# Mutating a minibinder against the Arabidopsis protein At3g56030

The target is the mitochondrial pentatricopeptide repeat-containing protein At3g56030 from Arabidopsis thaliana. Its binding site is a mostly helical surface, with a nonpolar center bordered by arginines, glutamates and a loop.

Target sequence: STVNPNPTASPGRRTCVEFDNLIFKAGSSGDFEAVRRLLNSRVVNACFNTTATFKFLTNTDSYSSSLEDLRRILPQTDAGYTRKHSYETLIARLCKLGRIDDALVLINDMAIGEFGLSTCVFHPILNTLTKKNRIEEAWRVVELMRSHAIPVDVTSYNYFLTSHCYDGDVAEASRVLRKMEEEEEGVMSPDTRTYDALVLGACKSGRVEAAMAILRRMEEEGLSVLYATHAHVIGEMVESGYYALSVEFVMAYAGKDKRLDEENLGSLASKLIKRKRFKEAKMVLKEMSVRGLRMGDALREFHEKNVLQS

Starting minibinder, 120 residues: SPEEVEHLLKQALRRIEKLMEELEQLSKNLGDENLQEAAEDLYLALWFIYFALLRVRKGDTEKALELIDLAMKILEEAAKELQEAQDKTGNEDLSQAADRLKQAAQELRKAISQLREQLS

Co-folded model of the target and the binder:
Amino acid sequence: STVNPNPTASPGRRTCVEFDNLIFKAGSSGDFEAVRRLLNSRVVNACFNTTATFKFLTNTDSYSSSLEDLRRILPQTDAGYTRKHSYETLIARLCKLGRIDDALVLINDMAIGEFGLSTCVFHPILNTLTKKNRIEEAWRVVELMRSHAIPVDVTSYNYFLTSHCYDGDVAEASRVLRKMEEEEEGVMSPDTRTYDALVLGACKSGRVEAAMAILRRMEEEGLSVLYATHAHVIGEMVESGYYALSVEFVMAYAGKDKRLDEENLGSLASKLIKRKRFKEAKMVLKEMSVRGLRMGDALREFHEKNVLQS
Amino acid sequence: SPEEVEHLLKQALRRIEKLMEELEQLSKNLGDENLQEAAEDLYLALWFIYFALLRVRKGDTEKALELIDLAMKILEEAAKELQEAQDKTGNEDLSQAADRLKQAAQELRKAISQLREQLS
Repeated sequence: STVNPNPTASPGRRTCVEFDNLIFKAGSSGDFEAVRRLLNSRVVNACFNTTATFKFLTNTDSYSSSLEDLRRILPQTDAGYTRKHSYETLIARLCKLGRIDDALVLINDMAIGEFGLSTCVFHPILNTLTKKNRIEEAWRVVELMRSHAIPVDVTSYNYFLTSHCYDGDVAEASRVLRKMEEEEEGVMSPDTRTYDALVLGACKSGRVEAAMAILRRMEEEGLSVLYATHAHVIGEMVESGYYALSVEFVMAYAGKDKRLDEENLGSLASKLIKRKRFKEAKMVLKEMSVRGLRMGDALREFHEKNVLQS
Repeated sequence: SPEEVEHLLKQALRRIEKLMEELEQLSKNLGDENLQEAAEDLYLALWFIYFALLRVRKGDTEKALELIDLAMKILEEAAKELQEAQDKTGNEDLSQAADRLKQAAQELRKAISQLREQLS
């Protein structure tokens, strides 16, 4: 049968989902001329690159052949910013596949071609390398950035800080901070991710007071504190046996963000119950009830049995 | 002046960085737990001195003072840990390390004095 299951679909106009599907099919079948045409035609319909655009590229076959075909057709697709974005999207896809050397080949293509390089094109490479603990390779990429006069930004440094602080390596984190300080003119300003990494590092080194001081600095800068950052501090306080302090901590932050309050108090109550700190857990659950905060089933059951009935 | 405070904080950062290198080497050679604790304290002091430097560059004198005070408290703890290691081992290189820590603390004290004059 040759019946098209969707013959009445949008005559003459394609949706962005339809373009993504067509690009996937063409790329998976090796029809890169069709990929080129689809990439060019989707722009007329205001459809641009997504994380799906190059998903047909995988590690399951002769993928170097597919990359070579893509490298041949990309200069023939789109123009200006859109074409630059296609290279950036492909670099990100290659990094997700773990193909760092191939991503660097595309960096070179961009550097030789009509495009300028920018810091953001290096971000997925640095992120992948630092997450895989390939720190020396990541620093070599930073040297490559400098050789092209590409500024190293706070996001680039944050990948290193997060990796080192996750490992509890405050010495290496400190060396990264020194490099950030040495950047000219003090353009480098710590952001939420910078402070989040340092809170984690302080917590991993068992220095709760330092972690709290960093949190206070985040607030003074007007930065939004990530839920994960609070979780690091709460977890460390409970792990270190600072149960009363942990209750004080969550109460000090309560009242400003209901979702944050639910996460902080709920998480703390659960950890206190697990540690058999029932007095402290009851205090937290009572406060959750007074503030009208949602409890998970386990916490609600504990609250009803142990707080409301006593 | 703001420029003098910035100079003092940068000097303190450099001295702490060199001290950290010295303590890492000594910790490997001596295996002393107090030296390990002192090195970790110095890394944290470095973080707060860096934050203070950022505030000085923004002209935020009051916040810079708070951060320098915190760094001083951490350096005081590091000094105690270093003294304990020196008492235990008698190592003369630890005396040099103690002198570098004292110099960094003096630079921070001068920065505090300068910043307090700015608030007057």

All structures and binding effects here are computed, not measured.

Binder helix 2 lies across the site. Its Trp47, Phe48 and Phe51 cover nonpolar target residues such as Leu198, Ala210 and Ile214, while its Glu37, Glu40 and Asp41 pair with target Arg207. Helices 1 and 3 flank it. Each mutant is made from the working design, meaning the best design so far.

## p.Leu44Met/p.Leu46Phe

On binder helix 2, Leu44 rests against target Arg207 and Ala210, and Leu46 against target Arg178. The mutant is an equivalent predicted binder and is not kept. Met44 additionally reaches target Val170 and Ala202, and Phe46 adds target Ser174, but this wider coverage brings no clear benefit.

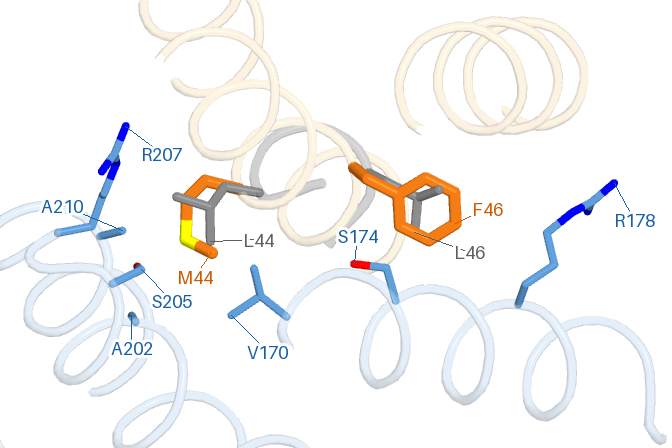
p.Leu44Met/p.Leu46Phe, with old side chains gray, new ones orange, and target residues including Val170, Arg178 and Arg207 blue. Throughout, dashed lines are the polar contacts of just the one model drawn; the text follows the consensus of the predictions, so the two can differ.

## p.Leu44Met/p.Leu46Phe/p.Leu54Arg/p.Ile74Tyr

The same pair is joined by mutations at Leu54 on helix 2, which touches target Pro190, and Ile74 on helix 3, which has no steady target contact. The combination is computed to be favorable and becomes the working design.

Arg54 stays against target Pro190 and hydrogen-bonds to Ser189 and the Met188 backbone in the same loop. Tyr74 lies against target Ala210 and hydrogen-bonds to its backbone. Since the first pair alone is neutral, the gain probably requires one or both of these longer polar side chains.

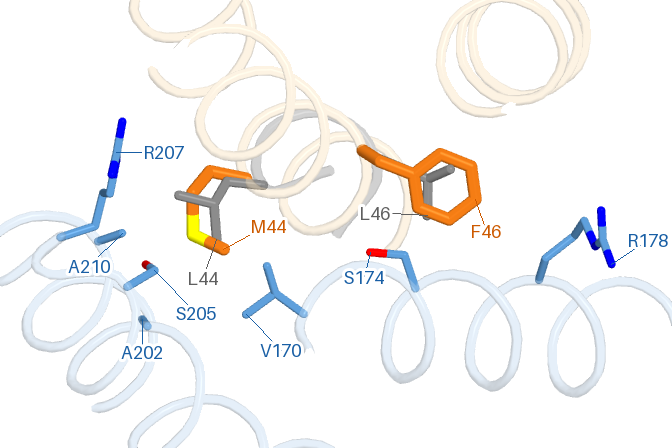
The p.Leu44Met/p.Leu46Phe part of this mutant, near target Val170, Ser174, Arg178 and Ala210.

## p.Glu81Lys

Glu81, on binder helix 3, only grazes target Arg207. Reversing its charge is computed to be neutral, so the working design stands. Lys81 puts a positive charge near that arginine, perhaps tolerated because a flexible side chain at the rim can turn toward solvent.

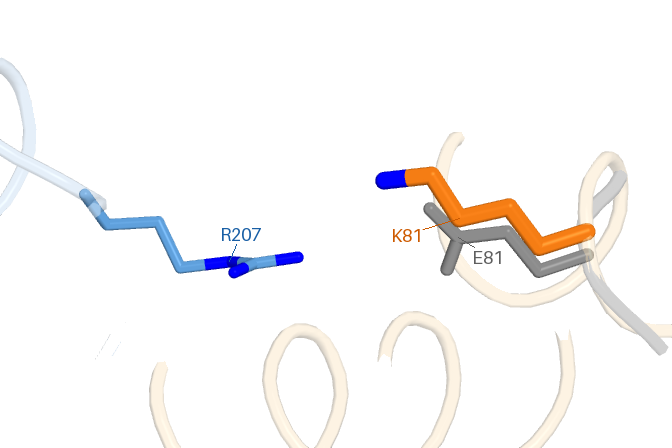
p.Glu81Lys beside target Arg207.

## p.Leu67Met/p.Glu81Lys

Leu67 on helix 3 leans on target Arg217, and Glu81 skims target Arg207. Predicted binding is essentially unchanged, and neither mutation is retained. Met67 makes the same contact as leucine, suggesting that either nonpolar chain serves. Binder Arg54 trades its loop hydrogen bonds for a salt bridge to target Glu221, which binder Lys58 gives up.

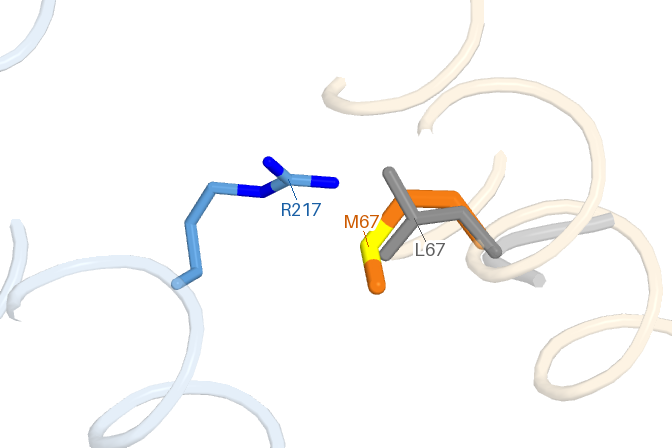
p.Leu67Met beside target Arg217.

## p.Leu13Met/p.Arg55Tyr

Leu13 on helix 1 has no lasting target contact in the working design. Arg55 on helix 2 forms salt bridges with target Glu220 and Glu221 but sits close to target Arg217. This mutant is a better predicted binder, and both mutations carry forward.

Tyr55 lies against target Arg217 and Glu221 and hydrogen-bonds to the latter, while Met13 stays out of steady contact. Relief of repulsion from Arg217 is a plausible reason, although the two mutations are not tested separately.

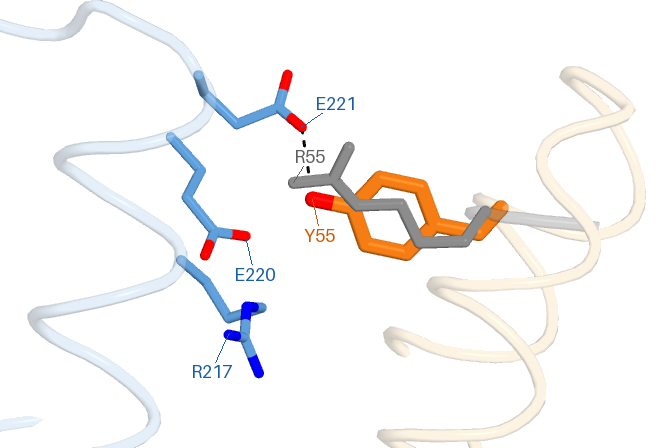
p.Arg55Tyr with target Arg217, Glu220 and Glu221.

## p.Asp41Tyr/p.Phe48Tyr

On helix 2, Asp41 forms a salt bridge with target Arg207, and Phe48 covers target Ala210, Ala213 and Ile214. The pair is computed to be strongly unfavorable and is discarded.

The mutant cannot be placed reliably on the target, so its contacts are unknown. Tyr41 removes a charge that complements Arg207, and Tyr48 may force a hydroxyl into a tight nonpolar patch. Either or both could be responsible.

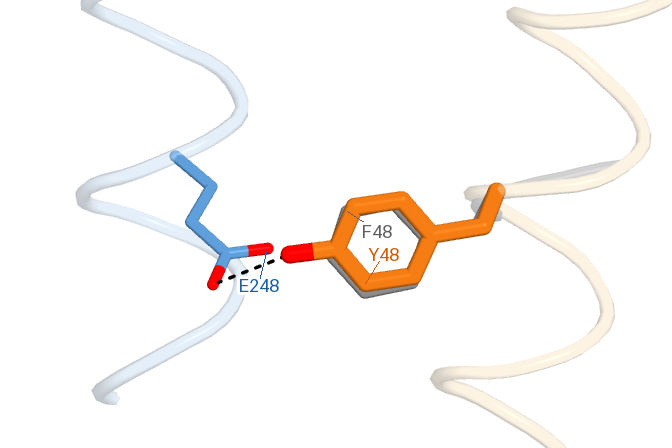
p.Phe48Tyr with target Glu248, the previous binder superposed on the mutant's pose.

## p.Tyr55Met/p.Glu81Lys

Binder Tyr55 contacts target Arg217 and Glu221, while Glu81 sits at the edge of target Arg207. The mutant comes out level in predicted binding and is set aside. Met55 only brushes the tyrosine's partners, which suggests that the ring and its hydrogen bond are dispensable and that lacking a positive charge matters more.

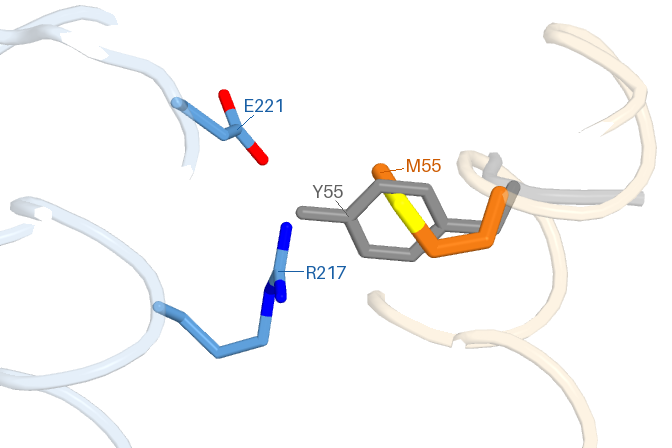
p.Tyr55Met with target Arg217 and Glu221.

## p.Arg54Leu/p.Leu70Phe/p.Glu81Lys

Binder Arg54 touches target Pro190 and hydrogen-bonds to the target's Met188 backbone. On helix 3, Leu70 and Glu81 make glancing contact with target Ala213 and Arg207, respectively. The computed effect is neutral, leaving the working design in place.

Leu54 keeps only the proline contact, while Phe70 spreads over target Glu209, Ala210 and Ala213, and binder Tyr50 takes up a hydrogen bond to the Met188 backbone. These contacts may compensate for losing Arg54, or the arginine may contribute little.

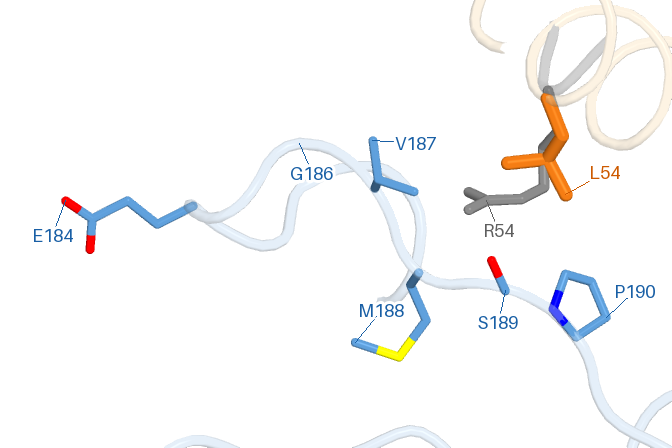
p.Arg54Leu near target Gly186, Met188, Ser189 and Pro190.

## p.Met20Ala/p.Tyr55Leu

Met20 on helix 1 touches target Ser174, and Tyr55 engages target Arg217 and Glu221. Shrinking both gives a better predicted binder, which becomes the working design.

Ala20 makes no steady contact, and Leu55 keeps only Arg217. Binder Tyr43 now meets target Ser174, and binder Glu21 replaces Glu24 as the partner of target Arg175. The smaller alanine may let helix 1 settle differently, but neither mutation can be credited alone.

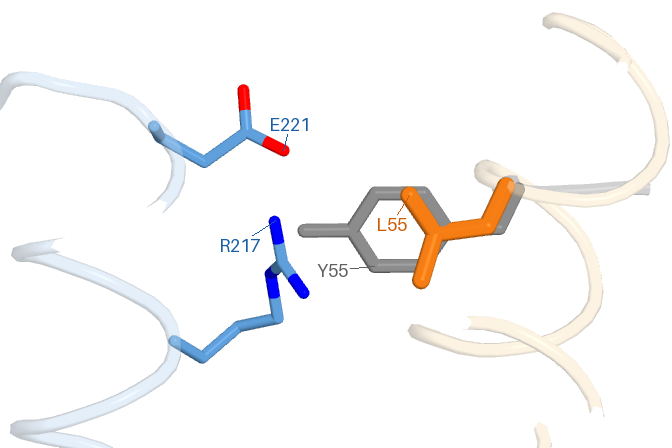
p.Tyr55Leu with target Arg217 and Glu221.

## p.Glu24Leu/p.Glu81Lys

Glu24 on helix 1 scarcely reaches target Ala171, and Glu81 is similarly marginal to target Arg207. The mutations are computed to be neutral and are dropped. Leu24 remains peripheral, so it probably buries little surface. Binder Glu21 loses its salt bridge to target Arg175 without an evident net cost.

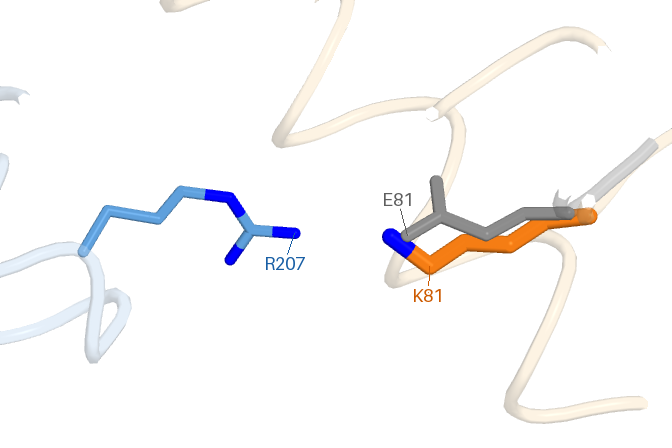
The p.Glu81Lys mutation near target Arg207.

## p.Leu55Met/p.Glu81Lys

Binder Leu55 rests on target Arg217, with Glu81 again at the rim by target Arg207. This mutant is a comparable predicted binder and is not adopted. Met55 preserves the Arg217 contact, consistent with a position that accepts several uncharged side chains.

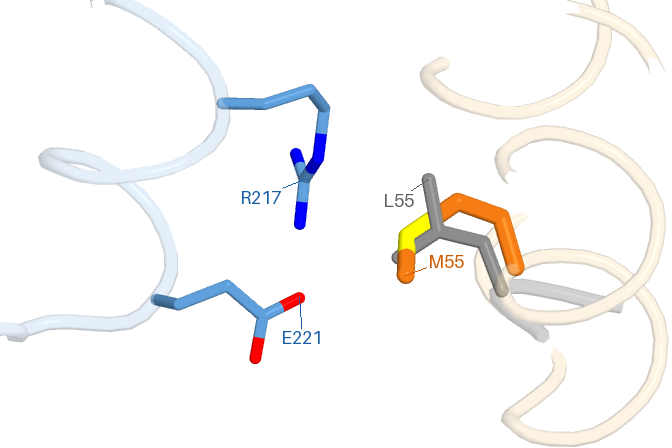
p.Leu55Met with target Arg217 and Glu221.

## p.Arg15Met/p.Leu55Met/p.Glu81Lys

The preceding pair is combined with a mutation at Arg15, a helix 1 residue with no stable target contact. Predicted binding holds level, and the working design is unchanged. Met55 again meets target Arg217, while Met15 stays off the interface, which probably explains why it adds nothing.

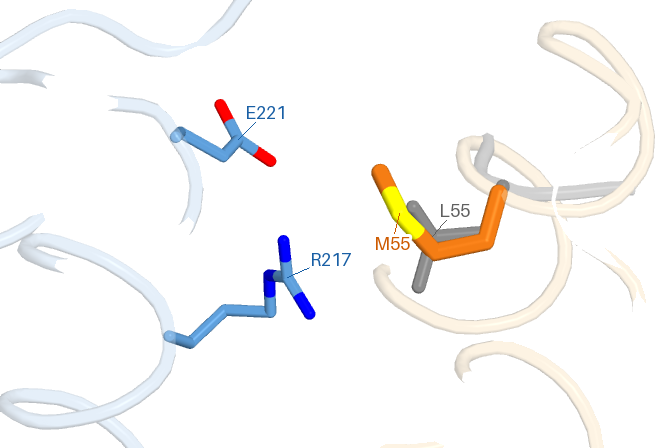
The p.Leu55Met part of this mutant, beside target Arg217 and Glu221.

## p.Leu67Met/p.Glu81Lys with Ala20 and Leu55

In the current working design, Leu67 only lightly touches target Arg217, as Glu81 does target Arg207. The pair is computed to be neutral and is left out. Met67 sits more fully against Arg217, and binder Glu24 regains a salt bridge to target Arg175. The contacts do not explain why no gain follows.

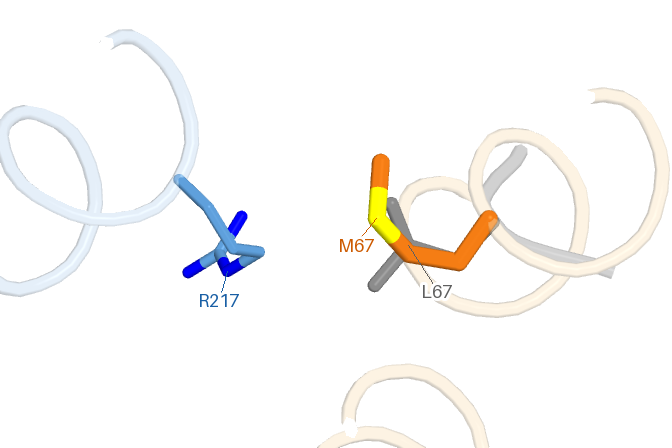
p.Leu67Met next to target Arg217.

## p.Glu81Lys/p.Ala104Val

Binder Glu81 grazes target Arg207, while Ala104 on helix 4 has no steady target contact. The mutant is neither a better nor a poorer predicted binder and is not kept. Lys81 again lies near Arg207, and Val104 remains outside the interface, where its extra bulk appears tolerated.

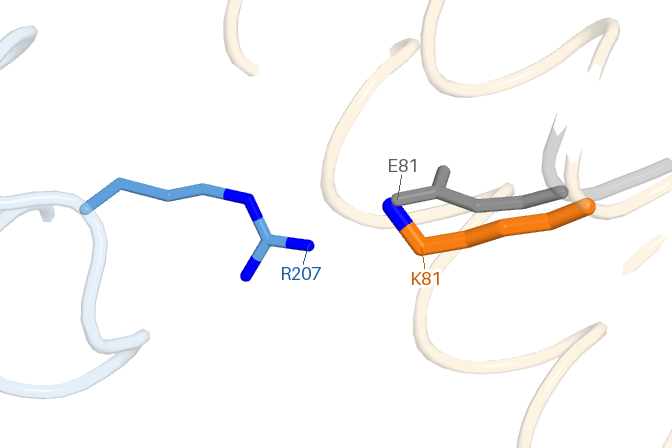
p.Glu81Lys and target Arg207.

## The resulting design

The best design overall carries p.Leu13Met/p.Met20Ala/p.Leu44Met/p.Leu46Phe/p.Leu54Arg/p.Arg55Leu/p.Ile74Tyr. It is a far better predicted binder than the start, with a confidently modelled interface.

Final sequence: SPEEVEHLLKQAMRRIEKLAEELEQLSKNLGDENLQEAAEDLYMAFWFIYFALRLVRKGDTEKALELIDLAMKYLEEAAKELQEAQDKTGNEDLSQAADRLKQAAQELRKAISQLREQLS

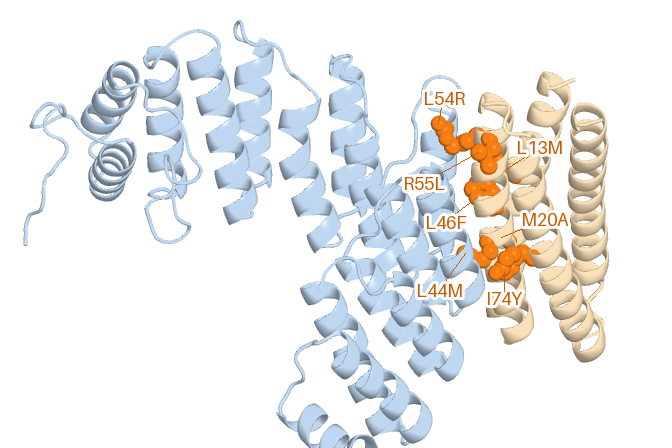
The final complex, with the target pale blue, the binder pale orange, and side chains that differ from the start as orange spheres.

## What this target wants from a binder

The predictions favor a helix that lays aromatic side chains on the target's nonpolar center. Binder Trp47 contacts target Leu177, Leu198 and Ile214 and hydrogen-bonds to Ser174, with binder Tyr43, Phe48, Tyr50 and Phe51 around it. Complementary charges line the edge: binder Glu37, Glu40 and Asp41 face target Arg207, binder Glu17 and Glu21 face target Arg178 and Arg175, and binder Arg57 and Lys58 face target Glu181 and Glu221. Most of these positions are never mutated, so their roles rest on modelled contacts.

The favored designs also have an uncharged residue at binder position 55, a small one at 20, and tyrosine at 74, though each arrives with other mutations. Arginine at 54 reaches the target loop but appears replaceable. The mutations tried at 15, 24, 67, 81 and 104 offer no predicted gain.

The predictions argue against a positive charge at 55, beside target Arg217, and most strongly against replacing binder Asp41 and Phe48 together with tyrosines.